The target is a cupin domain-containing protein from Burkholderiaceae, and the sequence here may be just one domain of it. The site spans several strands and the loops and helical turns beside them, and the binder is a nanobody.

Target: MGLVTVDDRQRYAIDARDWMPMKIGEAALPGFFWIPVSGDESGAWASYWMKLEPGARSVMHRHGATELLLILEGVFSDADGADYHAGEVVTYAAGSTHSSYSATGCIVLVVTAADSRVAA

Starting nanobody: EVKLVESGGGLVQPGGSLRLSCAASGSNSRLHYTGWYRQTPGKQRDLVADISVGGRKKYGDSVKGRFTISRDNTKNTVYLQMNSLKPEDTAVYYCYGWNVFSGKYWGQGTQVTVSS

Computed backbone of the complex, before any changes:
């Protein structure tokens, strides 16, 4: 096993200047922002930081692949009333649909293999 | 969705330099990887260079040491500095990018010609 070199690792930190308004497909997600993090060049997986402003709510959307969220700050909520707090991880199976929101605002890390779609 | 706009191609003598730019715009226009491929007539596109959002750079063997890729996050723009150009660098250079939401995007291509 070879030692890790400078070229073998990359550091990521949130820079507030980098927040980009988010869409899923053509659907705008008001109050949702993202910053890309690492991903596999083949597209097997990618990751990004996601921020929800207080009161932001998504449209119903379908996950094209398993999606993992790690809550970093605040509270992330599903429309069925489930709340997730800092330090918690929630996963969504491929093919699942949901809408989500945050009353207080939140910041999460998302890891997924495929893009989400607006539910049909 | 994402638009990639290239600039900076042209005609240059052997040993000269050019700087290509690729500006990304549109919704979801942040890219996990951005870079250039090049294509000569009758051949497949070859990787020239790319850069990840975290700053990791990769170069094709034939350009290593002569070309430098860099990025300016404030302008959502990636640059390719091409030094010590040779006739074999003559090609159409295509900006390339991808992200998890939108998949792959290609620019329109810009011609680089290296000749006397």

Residues are numbered sequentially along each chain, not by an antibody scheme. At the start, the binder's CDR1 lies against target K23, W34 and P36, CDR2 meets target Q10 and V37, and CDR3 reaches target M22, A46 and Y48.

All structures and changes in binding are computed predictions, with nothing measured at the bench. Each design is compared with its parent, the best design up to that point.

What does S27T + G54L do to the starting nanobody? The design ranks lower. In the parent, binder S27 rests against target K23, while G54 only grazes target Q10 and Y12. Both swaps add bulk, but the variant cannot be placed reliably on the target, so its contacts are unknown.

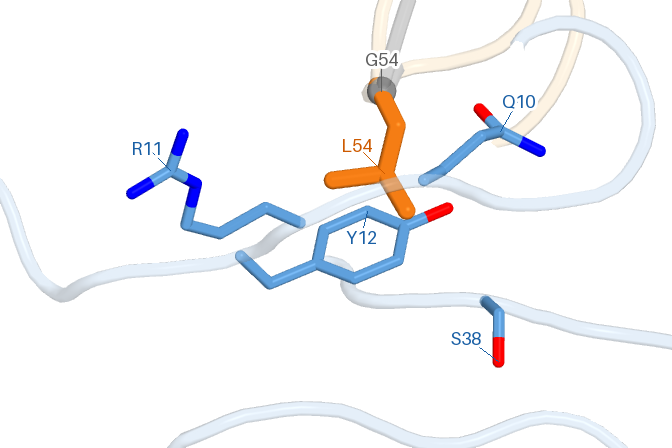
G54L overlaid on the parent's pose, with the old residue gray, the new one orange and target Q10, R11, Y12 and S38 blue. These views use one predicted model apiece and draw its polar contacts as dashes; the text goes by what most predictions agree on, which may be fewer bonds.

How does N28V + G54Y fare? It is predicted to weaken binding. Binder N28 hydrogen-bonds to target W34 and the backbone of K23, which a valine side chain cannot do. Tyrosine also puts a large ring where glycine has no side chain. Either could matter, and no dependable pose emerges to tell them apart.

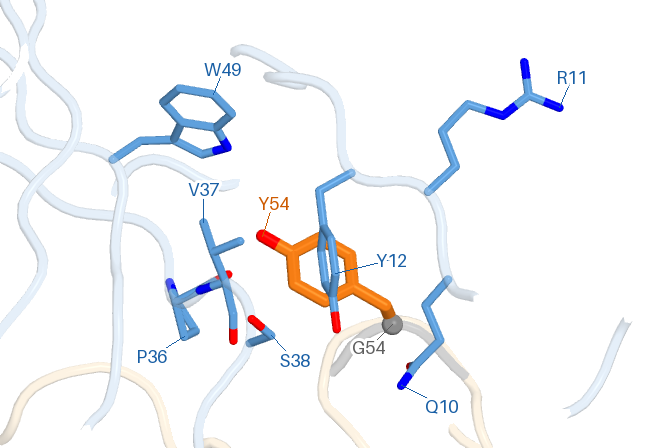
G54Y laid onto the parent's pose, near target Q10, Y12, V37 and S38.

What comes of L31M + G54S? The modelled interaction gets weaker. Binder L31 only brushes target P36, and the new arrangement is uncertain, so contacts do not explain the result. Leucine, tyrosine and serine at binder position 54 all accompany a drop, hinting that the loop needs glycine's flexibility, though none is tested alone.

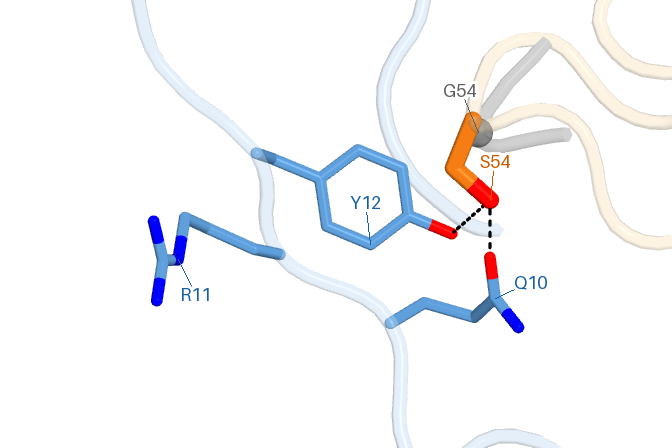
G54S beside target Q10, R11 and Y12.

Where does S27Q + W98N rank? Lower than the parent. Binder W98 lies against target G43 and A46, small residues that let a broad ring come close. Asparagine offers much less surface, a plausible cost, but the pose is unresolved and the glutamine at binder position 27 may contribute.

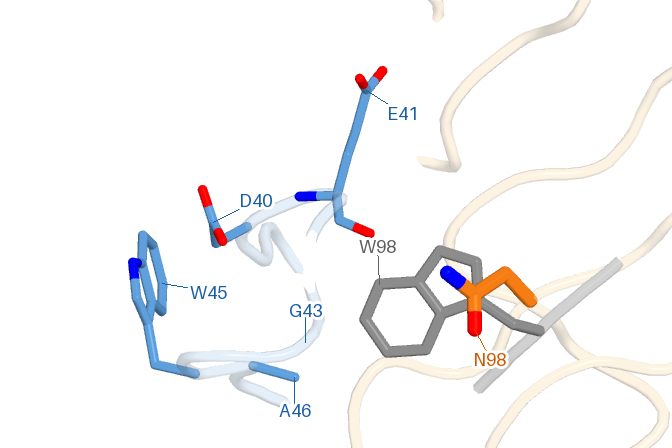
W98N superimposed on the parent's pose, with target E41, G43 and A46.

What happens with S27W + H32L? This design is expected to be a weaker binder. Binder H32 sits against target P36 and A46 and hydrogen-bonds to the backbone of S47. Leucine's side chain cannot make that bond, and tryptophan is far larger than the serine beside target K23. Without a trustworthy pose, both remain possible causes.

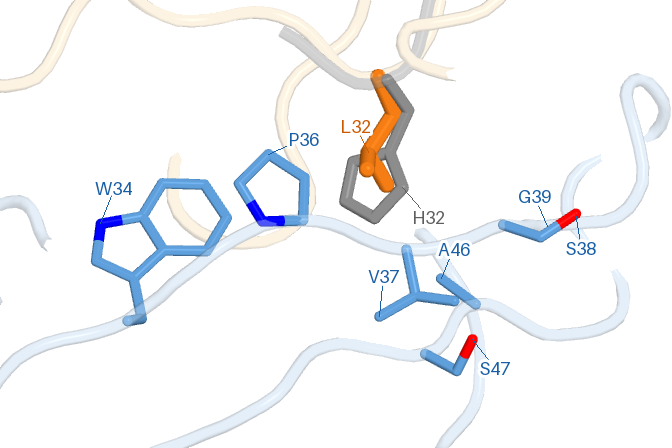
H32L among target P36, S38, A46 and S47.

How does S27A + G55R compare? It is predicted to boost binding. Binder A27 keeps the contact with target K23, and R55, like the glycine before it, hardly reaches target Q10. The gains appear elsewhere: binder V53 now meets target Y12, and framework T74 touches target R17 and hydrogen-bonds through its backbone to target D18. The nanobody may be settling differently, though neither swap can be credited alone. This design becomes the parent.

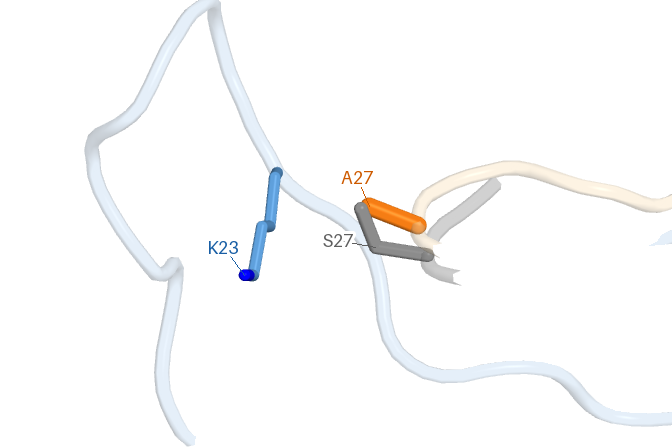
S27A next to target K23.

What is the effect of S29D + S52A? The design ranks far lower, and its placement is unreliable. Alanine removes the hydroxyl with which binder S52 hydrogen-bonds to target Q10. Aspartate adds a charge where binder S29 skims the nonpolar target M20. Either change could account for the fall.

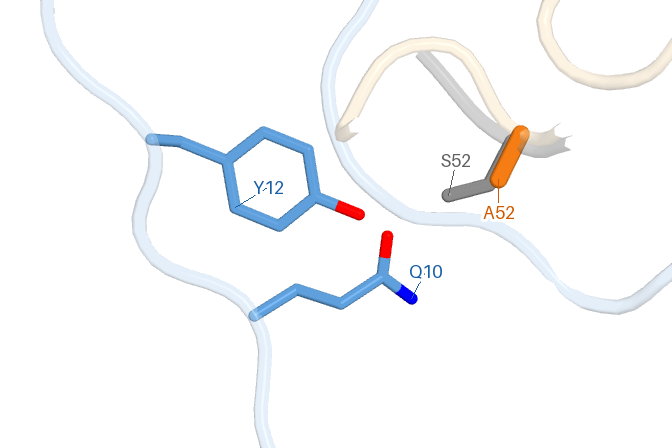
S52A with target Q10 and Y12.

And L31F + V53D? The modelled interaction gets much weaker. Binder V53 nestles against target Y12, P36 and V37, a largely nonpolar patch where burying a charge is probably costly. No clear pose is available to check this, and the larger ring at binder position 31 may share the responsibility.

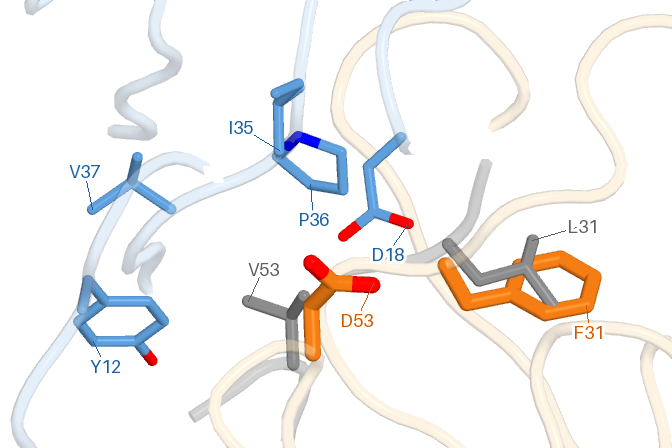
L31F + V53D near target Y12, D18, P36 and V37.

What follows from Y33Q + V53S? The pair is predicted to strengthen binding. Binder S53 stays against target P36 and trades valine's other nonpolar contacts for hydrogen bonds to the backbone of P36 and V37. A small hydroxyl seems to suit this accessible stretch of strand. Binder Q33 makes no lasting contact, giving up tyrosine's hold on target G39 and E41.

Elsewhere, binder H32 gains contact with target S38, binder N73 hydrogen-bonds to target D18, and binder D50 no longer sits near the like charge of target E41. Some packing goes, including binder T74 against target R17. The two swaps share the credit and pass into the new parent.

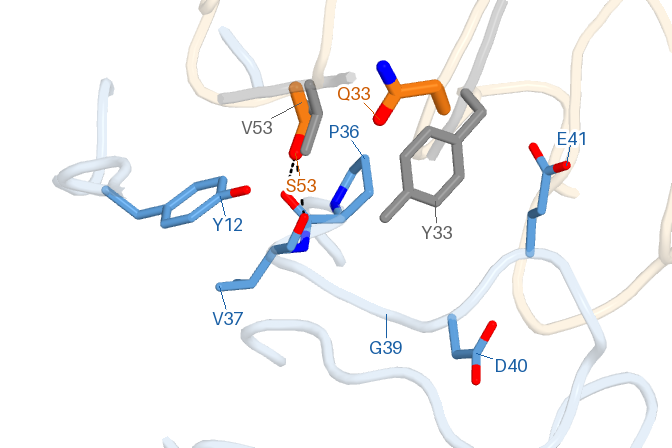
Y33Q + V53S with target P36, V37, G39 and E41.

How does S53I + Y96R turn out? It ranks lower. Binder R96 forms a salt bridge with target E41, which the tyrosine scarcely reaches. Binder I53 touches target Y12, P36 and V37 but loses serine's bonds to the backbone. Those bonds may be worth more than the added packing and charge pair.

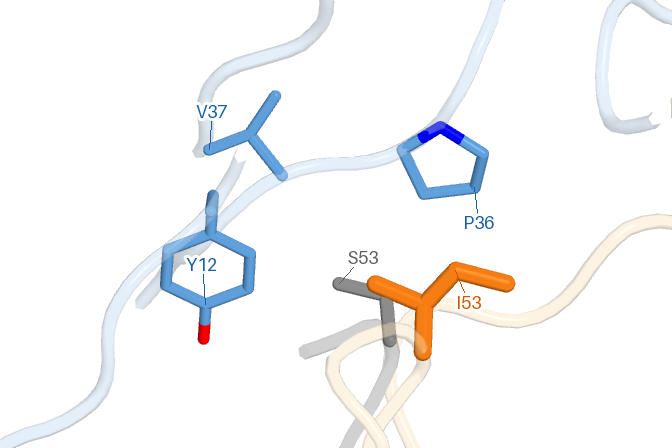
S53I against target Y12, P36 and V37.

What does A27W + S52H bring? It is predicted to diminish binding. Binder W27 leans on target K23 as alanine does, finding no new partner for its size. Binder H52 still touches target Q10 but lacks serine's hydrogen bond, a possible cause of the drop. A new hydrogen bond from binder Y96 to target E41 apparently does not compensate.

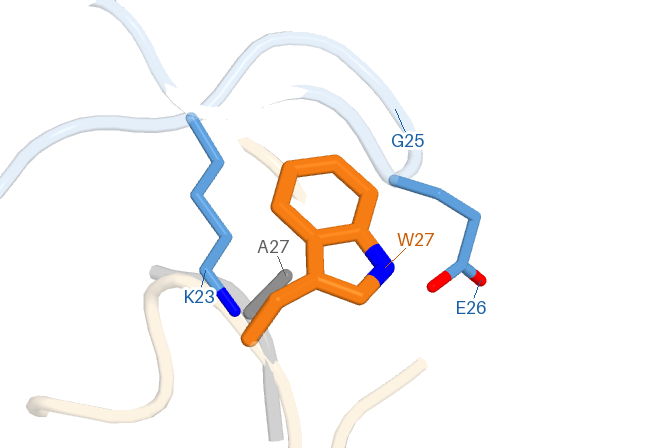
A27W near target K23, G25 and E26.

What about N99Y + F101P? The design is expected to be a much weaker binder. In the parent, binder F101 fits against target M22, W34, Y48 and R117, and N99 also touches target W34. Proline removes an aromatic ring from this largely hydrophobic patch and constrains the loop's backbone. That is a likely cause, but the variant has no settled pose and N99Y is not tested separately.

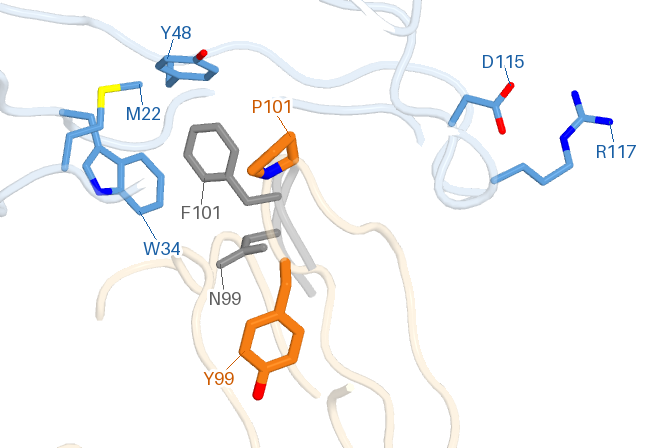
N99Y + F101P with target M22, W34, Y48 and R117.

Does S52D + R56I change the ranking? Yes, it ranks lower. Binder D52 hydrogen-bonds to target Y12 in place of Q10. Binder I56 keeps touching target Q10 but loses arginine's hydrogen bond to the backbone of target D7. The pair also makes CDR2 more negative near target D7 and D8, which may be unfavorable.

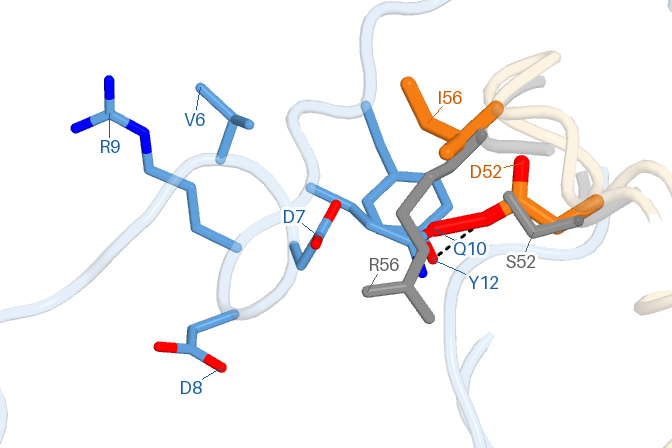
S52D + R56I beside target D7, D8, Q10 and Y12.

What results from R30N + V100A? Predicted binding weakens. Binder N30 still lies against target M20, W34 and P36, but arginine's hydrogen bond to the backbone of target D18 is gone. Binder A100 retains contact with target Y48 and a backbone bond to D115, while losing target A46. Both shorter side chains seem to lack the reach of the originals.

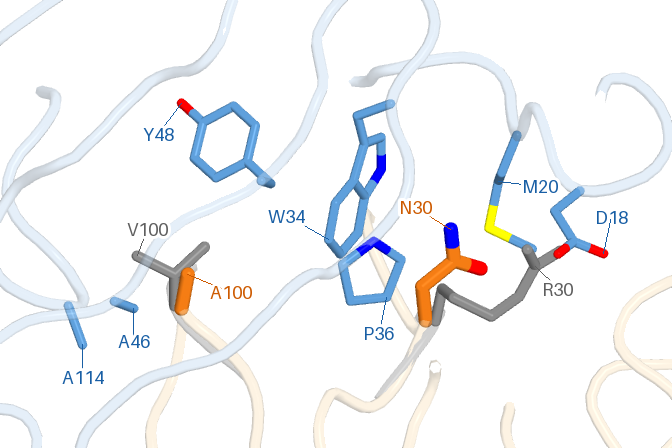
R30N + V100A with target D18, M20, W34, A46 and Y48.

How does H32Y + S53V perform? It ranks far lower. Binder Y32 keeps the bond to the backbone of target S47 and spreads onto target W34 and V37. Valine at binder position 53 forfeits the bonds to the backbone of target P36 and V37. Binder N73 and N99 also lose their packing against target D18 and W34, respectively. The larger ring may push its neighbors out of place, compounding the loss of serine.

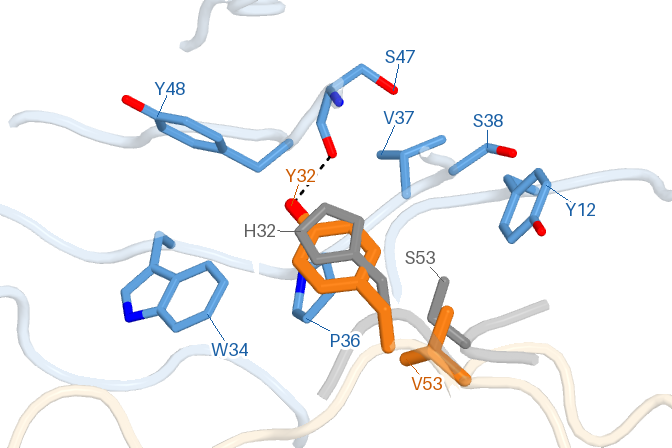
H32Y + S53V among target Y12, W34, P36, V37 and S47.

What does L31S do? The modelled interaction gets stronger. Leucine and serine both make only glancing contact with target P36, so the contacts do not explain the gain, even though it belongs to this swap alone. A small polar residue may suit the shape or exposure of CDR1 better. The swap is carried into the parent.

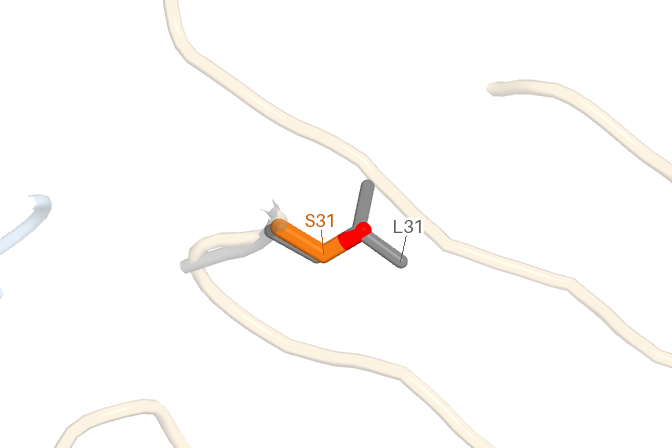
L31S on the binder, with no target residue close enough to be drawn.

Where does H32Y + W98L land? It is predicted to diminish binding. This time binder Y32 hydrogen-bonds to the backbone of target D40 instead of S47 and leaves target P36. Binder W98 covers target G39, D40 and E41 in the parent, whereas leucine reaches only E41. Binder R30 gains a salt bridge with target D18, but it and N99 come away from target W34, and binder F101 from target M22. A looser fit on that hydrophobic patch may explain the drop.

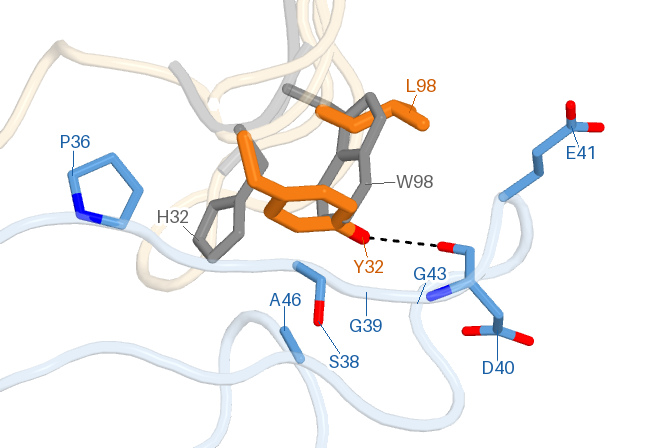
H32Y + W98L near target P36, G39, D40, E41 and A46.

The best design overall carries S27A + L31S + Y33Q + V53S + G55R. It ranks far higher than the starting nanobody, and its interface is predicted with confidence.

Final nanobody: EVKLVESGGGLVQPGGSLRLSCAASGANSRSHQTGWYRQTPGKQRDLVADISSGRRKKYGDSVKGRFTISRDNTKNTVYLQMNSLKPEDTAVYYCYGWNVFSGKYWGQGTQVTVSS

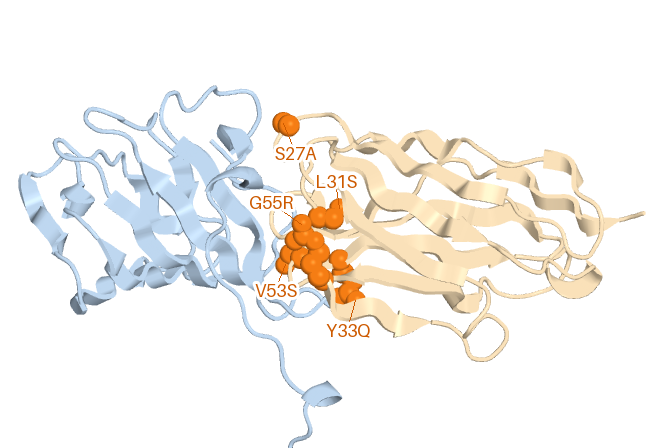
The whole final complex, with the target pale blue, the binder pale orange and the side chains that differ from the start as orange spheres.

Against this target, the predictions favor a binder that combines hydrophobic cover with hydrogen bonds to the target's backbone. CDR3 supplies much of the cover: aromatic F101 on target M22, W34 and Y48, branched V100 on target A46, Y48 and A114, and broad W98 across target G39 to E41. The backbone bonds come from polar side chains of suitable length: binder N28 to target K23, R30 to target D18, H32 to target S47, S53 to target P36 and V37, and R56 to target D7. Binder S52 and N73 add hydrogen bonds to target Q10 and D18, respectively, and binder K104 pairs with the charge of target E41.

The predictions also lean toward small residues at binder positions 27, 31 and 54, namely alanine, serine and glycine, while the tyrosine at 33 appears dispensable. They disfavor nonpolar or acidic residues in place of binder S53, replacements for H32 or S52, and smaller side chains at 98, 100 or 101. Only L31S is tested alone, so the other preferences are inferred from paired swaps. Extra bulk or a new salt bridge does not lift the ranking in these designs when it comes with the loss of an existing hydrogen bond.